# Mutating a nanobody against a Cytophagia thioesterase domain-containing protein

The target is a thioesterase domain-containing protein from Cytophagia, possibly a single domain of it.

Target sequence: MNKTEHYDFLVKLFHSAPINKTIFVGSDMSLSDGEAKYELTVKEEFFHGGEAMHGAIYFKLLDDAAYFACATEVDDYFLVTKSYQIEFVRPVMGGKLTAKGKLLKADENGFLASSEILNEEGKVVGKGEGIFVKSRKPMPKLKD

Starting nanobody, numbered sequentially along the chain: EVQLVESGGGLVQAGGSLRLSCVASGITLNRIFNAWYRQPPGNERDWVATILDGSTFYADSVKGRFTVSRDNAKNTLYLQMNSLEPEDTATYYCWDYRNDIWGQGTLVTVSS

Predicted starting complex, target first:
Amino acid sequence: MNKTEHYDFLVKLFHSAPINKTIFVGSDMSLSDGEAKYELTVKEEFFHGGEAMHGAIYFKLLDDAAYFACATEVDDYFLVTKSYQIEFVRPVMGGKLTAKGKLLKADENGFLASSEILNEEGKVVGKGEGIFVKSRKPMPKLKD
Amino acid sequence: EVQLVESGGGLVQAGGSLRLSCVASGITLNRIFNAWYRQPPGNERDWVATILDGSTFYADSVKGRFTVSRDNAKNTLYLQMNSLEPEDTATYYCWDYRNDIWGQGTLVTVSS
């Protein structure tokens, strides 16, 4: 088994999610070893009453980028997010966002990953770190 | 009360074909992600095939010979097995991701 087929499965898994087919339609996910890039254009439906992007949308981008970065290195069980600490750095009122996830540490107790969101100017608008752990649900054995 | 029931197993000569069915009752099969696994005698359960939102994935040992499909109207997952070999002998299980449940299995025996 090779990494190309594994990454293909993960990208298809991302796009198969109902939330990504509806609320986040137009999402783009790409993967490399221990890294993920998630791109999405901001829509008015993402706004809270103050007419800026809701904090939940920051989390969606940060969490998925960190999750899929970890998932590139896992071949036996699906991961779940255990926790994520988030810092909101800058308000967002539009434009294309790029969330970058990076696996930092993996051991028998779980996976630590960071992620950050960049706006079109390359400025960080949100960031944080999460802990991801294996569930009991088996993955297809597509990696190595 | 929620069940997956596999059927269609049996004894078949090498080179033959079988079609396995997995019917869900008490739930609707997950419309996005379903899988087949098999357990050869005395061995661990191995992944065989996955259907994911219209895409299919196969273990190397069965590529080109097995086809997974789903009929949502019948709430049924299928595994078409062609060009069967003795090493395909196993109990075959379907698995539903959403409910994290397994069927009881159906035995496939391939004789030479």
């Amino acid at each position: 088994m090779n990494k190309t087929e594994h990454y293909d499965f993960l990208v298809k898994l991302f796009h198969s999610a109902p939330i990504n087919k509806t609320i986040f339609v137009g999402s783009d996910m790409s993967l490399s070893d221990g890294e993920a890039k998630y791109e999405l254009t901001v829509k008015e439906e993402f706004f809270h009453g103050g007419e800026a992007m809701h904090g939940a949308i920051y989390f969606k981008l940060l969490d998925d980028a960190a999750y899929f970065a970890c998932a590139t290195e896992v071949d036996d069980y699906f991961l779940v997010t255990k926790s994520y600490q988030i810092e909101f750095v800058r308000p967002v009122m539009g434009g294309k966002l790029t969330a970058k996830g990076k696996l930092l540490k993996a051991d028998e107790n779980g996976f630590l990953a960071s992620s950050e969101i960049l706006n079109e100017e390359g400025k960080v608008v949100g960031k944080g770190e999460g802990i991801f752990v294996k569930s009991r649900k088996p993955m297809p054995k597509l990696k190595d | 009360e929620v069940q997956l029931v596999e059927s269609g197993g049996g004894l078949v000569q090498a080179g033959g074909s079988l079609r396995l069915s997995c019917v869900a009752s008490g739930i609707t099969l997950n419309r996005i992600f379903n899988a087949w696994y098999r357990q050869p005698p005395g061995n661990e359960r191995d992944w065989v095939a996955t259907i994911l939102d219209g895409s299919t994935f196969y273990a190397d040992s069965v590529k080109g010979r097995f086809t997974v499909s789903r009929d949502n109207a019948k709430n049924t997952l299928y595994l078409q097995m062609n060009s069967l070999e003795p090493e395909d002998t196993a109990t075959y299980y379907c698995w539903d991701y959403r409910n994290d449940i397994w069927g009881q299995g159906t035995l496939v025996t391939v004789s030479s």

All structures and effects on binding described here are computed estimates, untested by experiment.

## Trial 1: Asp53Phe + Tyr97Phe

Asp53Phe + Tyr97Phe gives a far poorer predicted binder, so the starting design remains the parent sequence. In the parent, Asp53 of the binder's CDR2 loop touches target Ser16 and forms a salt bridge with target Lys21. Tyr97, in CDR3, lies against target Phe78 and Lys137, with a backbone hydrogen bond to the latter. Phenylalanine cannot supply the salt bridge, but the variant has no reliable modeled placement, and neither mutation can be singled out.

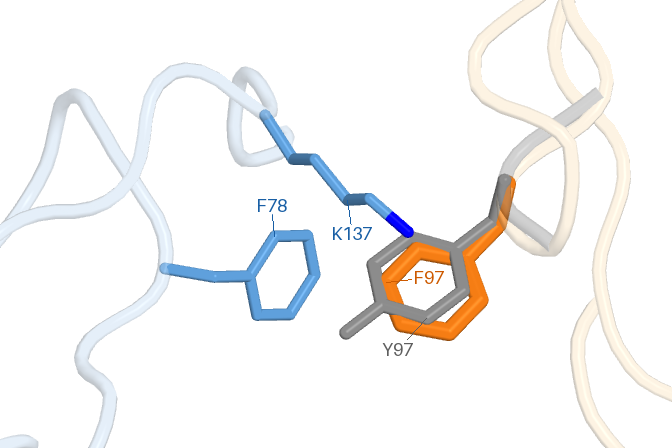
Tyr97Phe is overlaid on the parent's pose, with the old side chain gray, the new one orange, and target Phe78 and Lys137 blue. Throughout, dashed lines are the polar contacts of just the one model drawn; only those that persist from model to model count as bonds in the text.

## Trial 2: Ser55Glu

Ser55Glu is predicted to be helpful and enters the parent sequence. The CDR2 serine already touches target Lys12; glutamate keeps that contact and adds a salt bridge. The likely benefit is a negative charge placed within reach of this positively charged helix residue.

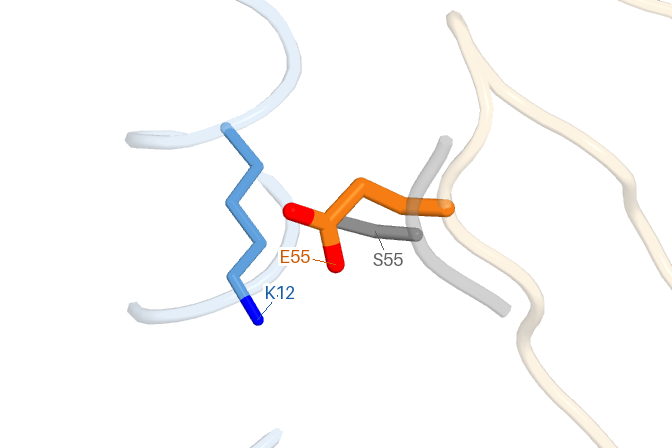
Ser55Glu is shown beside target Lys12.

## Trial 3: Phe33Leu + Phe57Tyr

The calculation favors Phe33Leu + Phe57Tyr, and both mutations are carried forward. In CDR1, the smaller Leu33 keeps hydrophobic contact with target Phe9 and Phe78 but gives up Pro140. In CDR2, Tyr57 reaches target Leu142 as well as Phe9. Binder Thr50 and Leu52 lose their packing against target Pro140 and Ser16, respectively. A better fit around target Phe9 may outweigh these losses, though the mutations' separate contributions are unknown.

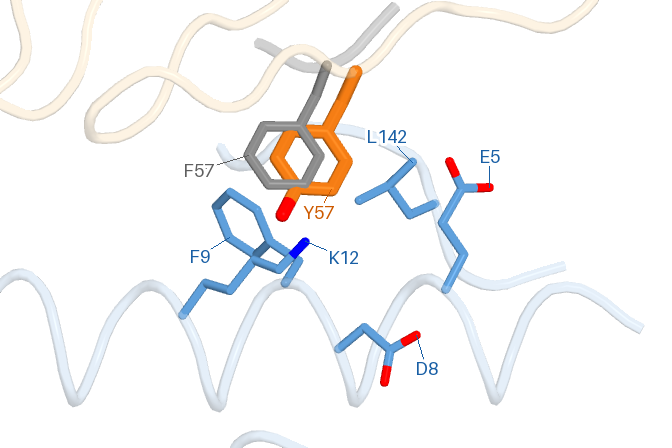
Phe57Tyr appears among target Glu5, Asp8, Phe9, Lys12 and Leu142.

## Trial 4: Leu33Pro + Tyr57Phe

Leu33Pro + Tyr57Phe underperforms severely in silico and is discarded. The parent's Leu33 rests against target Phe9 and Phe78, and its Tyr57 against target Phe9 and Leu142. The variant's position is too uncertain to assign contacts. Proline restricts the backbone and lacks an amide hydrogen, so distortion of CDR1 is one possible cause.

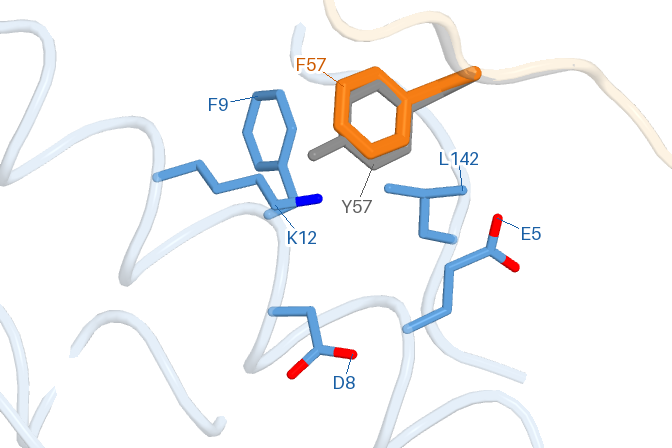
Tyr57Phe is superimposed on the parent's pose near target Asp8, Phe9 and Leu142.

## Trial 5: Tyr57His

Tyr57His is predicted to be very harmful, and tyrosine stays. Histidine still meets target Phe9 but no longer reaches target Leu142. This single mutation suggests that a smaller, more polar ring in CDR2 covers the hydrophobic patch poorly.

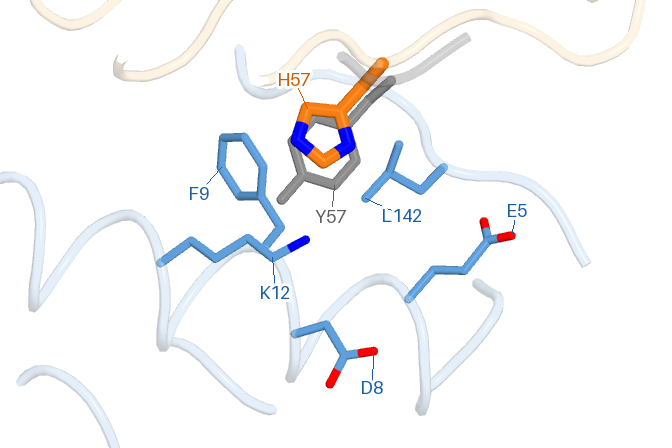
Tyr57His is drawn with target Asp8, Phe9, Lys12 and Leu142.

## Trial 6: Tyr97Phe + Asp100Glu

With Tyr97Phe + Asp100Glu, the nanobody is a poorer predicted binder, and the pair is dropped. In CDR3, Phe97 preserves tyrosine's packing against target Phe78 and Lys137 and the backbone hydrogen bond. Glu100 touches target Lys137 as aspartate does and adds a salt bridge to it. The contacts do not explain the decline: an extra ion pair is no guarantee of improvement.

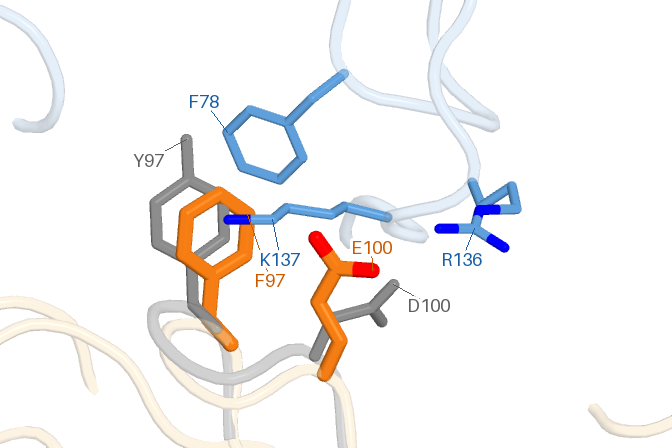
Tyr97Phe and Asp100Glu are shown with target Phe78, Arg136 and Lys137.

## Trial 7: Asn30Ser + Asp53Glu + Tyr97Phe + Asn99His

Asn30Ser + Asp53Glu + Tyr97Phe + Asn99His outperforms the parent sequence in silico and replaces it. Binder positions 30 in CDR1 and 99 in CDR3 make no persistent target contact before or after. Glu53 retains the contact with target Ser16 and the salt bridge to Lys21, while Phe97 retains tyrosine's interactions. Elsewhere, binder Tyr57 gains a hydrogen bond to target Asp8. Subtle loop adjustments may be responsible, but no single mutation can take the credit.

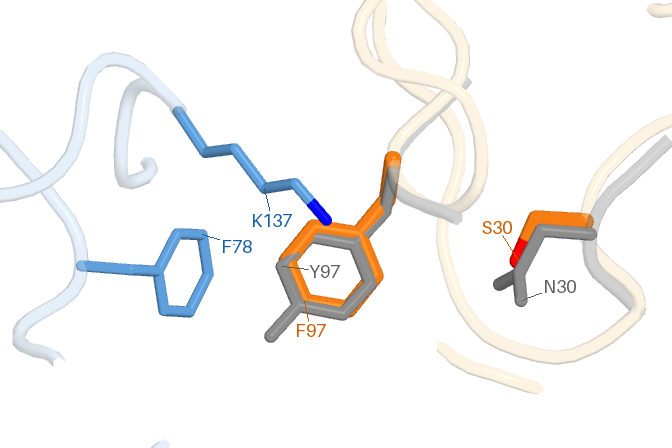
Tyr97Phe and Asn30Ser appear with target Phe78 and Lys137.

## Trial 8: Leu33Ala + Thr50Ile

Leu33Ala + Thr50Ile is strongly disfavored by the calculation and is not retained. Binder Leu33 now packs against target Phe9 alone, while Thr50 in CDR2 only grazes target Phe9 and Pro140. No dependable complex emerges for the variant. Alanine removes hydrophobic bulk and isoleucine adds it nearby, and either could upset the fit.

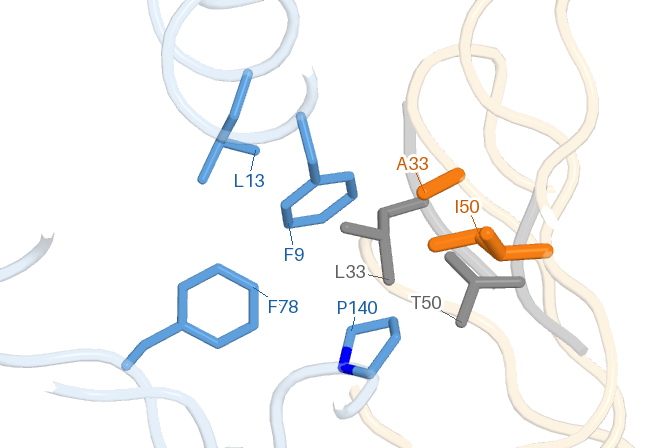
Thr50Ile and Leu33Ala are drawn with target Phe9, Leu13, Phe78 and Pro140.

## Trial 9: Leu52Glu + Glu53Asp

A far poorer predicted binder results from Leu52Glu + Glu53Asp, leaving the parent sequence unchanged. In the parent's CDR2, Leu52 nestles against target Phe9, Lys12 and Leu13, and Glu53 engages target Ser16 and Lys21. The variant cannot be placed with confidence. Aspartate at 53 works in earlier parents, so suspicion falls on Glu52, which would put a charge against a largely nonpolar surface.

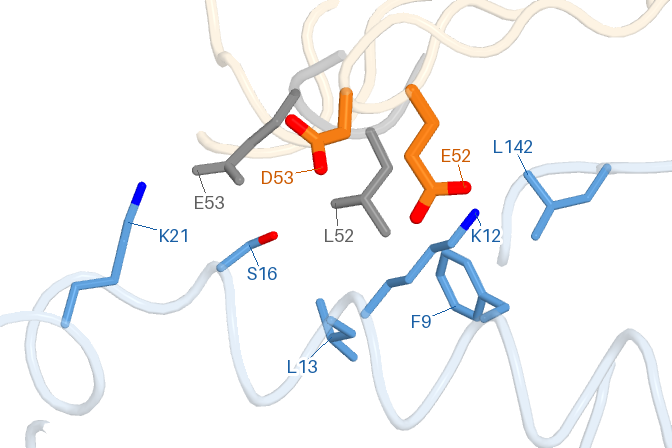
Leu52Glu and Glu53Asp are shown with target Phe9, Lys12, Leu13, Ser16 and Lys21.

## Trial 10: Tyr57Phe + Phe97Arg

Tyr57Phe + Phe97Arg is predicted to be very harmful and is set aside. Binder Phe57 still covers target Phe9 and Leu142 but lacks the hydroxyl for bonding to target Asp8. Binder Arg97 keeps contact with target Phe78 and the backbone hydrogen bond to Lys137, yet stops packing against that lysine. Repulsion between the positive side chains is plausible, although this trial does not isolate it.

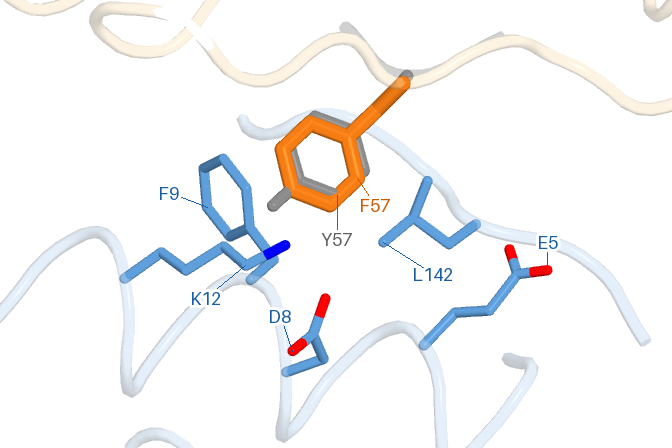
Tyr57Phe is seen beside target Asp8, Phe9 and Leu142.

## Trial 11: Thr50Met + Tyr57Phe

The calculation heavily disfavors Thr50Met + Tyr57Phe, so neither mutation is kept. Methionine turns threonine's glancing contact with target Phe9 and Pro140 into real packing. However, binder Phe57 leaves target Asp8, Phe9 and Leu142 for Lys12, and binder Leu33 trades target Phe9 for Phe78. Extra bulk at position 50 may displace its neighbors from their preferred partners.

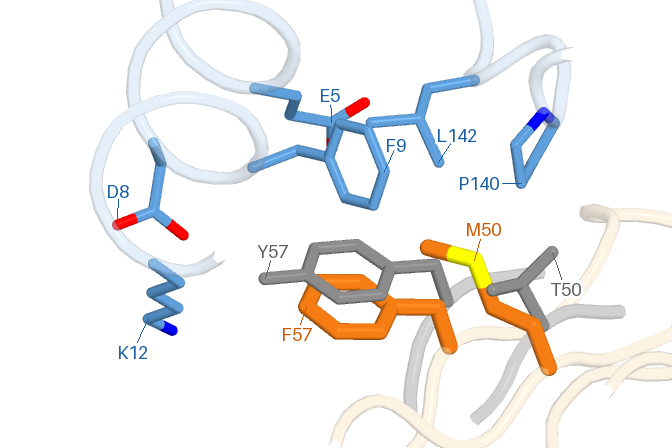
Tyr57Phe and Thr50Met appear among target Phe9, Lys12, Pro140 and Leu142.

## Trial 12: Leu33Met + Glu53Leu

Leu33Met + Glu53Leu underperforms by a wide margin in silico and is rejected. Binder Met33 reaches target Phe78 in addition to Phe9. Binder Leu53 still touches target Ser16 but cannot form the salt bridge with Lys21. Losing that charge pairing is a reasonable explanation, though methionine may carry a cost too.

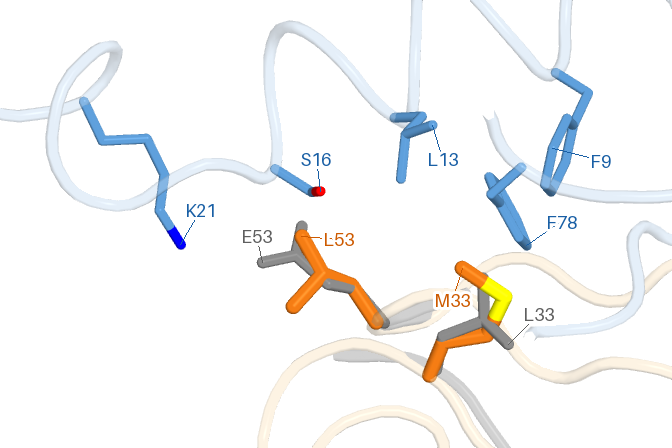
Leu33Met and Glu53Leu are drawn with target Phe9, Ser16, Lys21 and Phe78.

## Trial 13: Ile32Gly + Leu33Phe + Glu53Asp + Tyr57Phe

Ile32Gly + Leu33Phe + Glu53Asp + Tyr57Phe makes a much poorer predicted binder, and the parent sequence stands. In CDR1, Gly32 loses isoleucine's contact with target Ser16, while Phe33 adds target Phe78 to Phe9. Binder Asp53 keeps glutamate's partners, and Phe57 holds target Phe9 but exchanges Asp8 and Leu142 for Lys12. Binder Leu52 gains target Ser16, and framework Asp60 approaches the similarly charged target Glu5. A looser CDR1 and weaker cover of target Leu142 could both contribute.

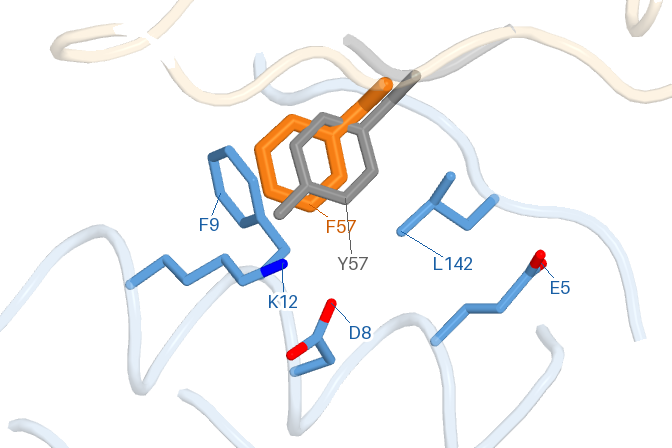
Tyr57Phe is shown among target Glu5, Asp8, Phe9, Lys12 and Leu142.

## Trial 14: Thr50Phe + Tyr57Phe

Thr50Phe + Tyr57Phe is predicted to be highly harmful and goes no further. Where threonine only brushes the target, binder Phe50 lies against target Met139 and Pro140. Binder Phe57 retains target Phe9 but loses Asp8 and Leu142. Meanwhile, binder Leu33 and Trp47 pick up target Phe78 and Met1, respectively. As with methionine, a large residue at 50 seems to rearrange the interface unfavorably.

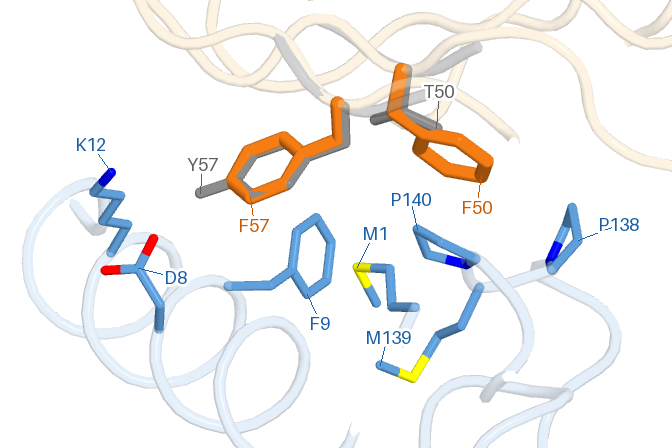
Tyr57Phe and Thr50Phe appear with target Met1, Phe9, Met139 and Pro140.

## Trial 15: Asp100Thr

On its own, Asp100Thr is strongly disfavored by the calculation, so aspartate remains. Both side chains rest against target Lys137, leaving the result unexplained by contacts. A negative charge in this part of CDR3 may complement target Arg136 and Lys137 even without a salt bridge.

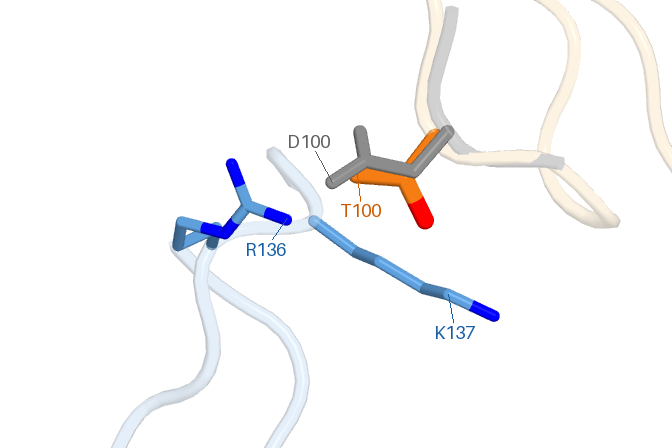
Asp100Thr is drawn beside target Arg136 and Lys137.

## Trial 16: Glu53Asp + Phe97Gly

Glu53Asp + Phe97Gly is predicted to be roughly harmless, but brings no clear gain and is not adopted. Binder Gly97 loses the ring's packing against target Phe78 and Lys137, keeping only the backbone hydrogen bond. Binder Asp53 keeps its partners, adds a hydrogen bond to target Ser16, and engages target Lys12 through packing, a salt bridge and a backbone hydrogen bond.

Elsewhere in the binder, Glu55 loses its bridge to target Lys12, Tyr57 loses its bond to target Asp8, Leu33 shifts from target Phe9 to Phe78, and Asp60 nears target Glu5. Gains and losses appear to cancel.

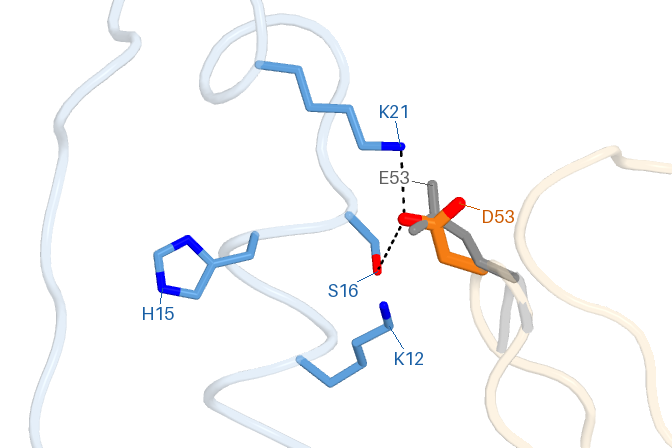
Glu53Asp is shown with target Lys12, His15, Ser16 and Lys21.

## Trial 17: Tyr57Phe + Arg98Lys

Tyr57Phe + Arg98Lys yields a better predicted binder, and both mutations are kept. Binder Phe57 gives up the hydrogen bond to target Asp8 but still covers Phe9 and Leu142. In CDR3, Lys98 only skims target Lys137, as arginine does, and framework Asp60 moves near the like charge of target Glu5. These contacts do not account for the gain, but the tyrosine hydroxyl is evidently dispensable here.

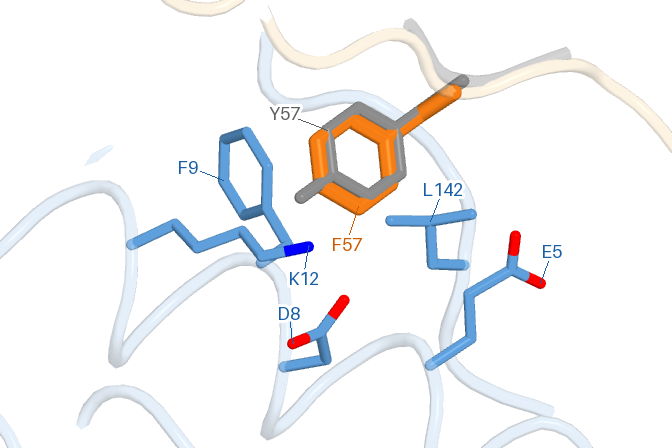
Tyr57Phe appears beside target Glu5, Asp8, Phe9 and Leu142.

## The final design and what the target wants

The best design is that of trial 17, a far better predicted binder than the start. It carries Asn30Ser + Phe33Leu + Asp53Glu + Ser55Glu + Tyr97Phe + Arg98Lys + Asn99His, with position 57 back at phenylalanine.

Final sequence: EVQLVESGGGLVQAGGSLRLSCVASGITLSRILNAWYRQPPGNERDWVATILEGETFYADSVKGRFTVSRDNAKNTLYLQMNSLEPEDTATYYCWDFKHDIWGQGTLVTVSS

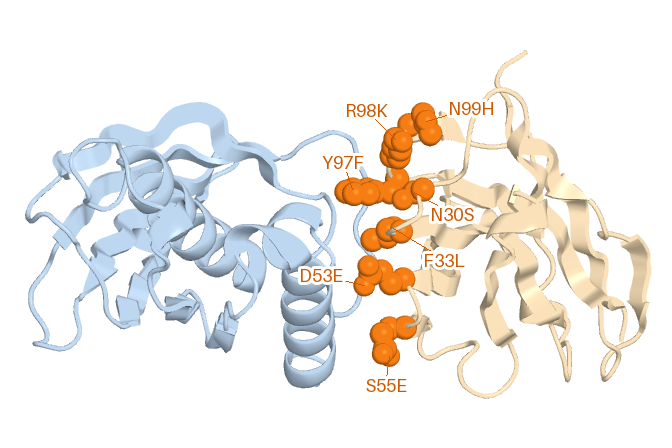
The final complex shows the target in pale blue and the binder in pale orange, with side chains that differ from the start as orange spheres.

The predictions favor a hydrophobic cluster around target Phe9, built from binder Leu33, Leu52 and a phenylalanine or tyrosine at 57 that also reaches target Leu142. Beside it, they favor acidic binder residues facing target lysines: Glu55 for Lys12, glutamate or aspartate at 53 for Lys21, and Asp100 for Lys137. Single mutations give the firmest evidence for positions 55, 57 and 100.

The target loop from Lys137 to Leu142 rests on binder Tyr37, Trp47, Trp95 and Trp102, and binder Lys63 pairs with target Glu5; these positions are untested. Binder Phe97 suits target Phe78 and Lys137, although glycine is tolerated alongside Asp53.

The calculations disfavor histidine at binder position 57 and threonine at 100. With less certainty, because the mutations come in combinations, they also argue against added bulk at 50, proline or alanine at 33, glycine at 32, an acid at 52, a hydrophobic residue at 53 and arginine at 97. Overall, they favor preserving the hydrophobic fit and matching the charges around it over simply adding contacts.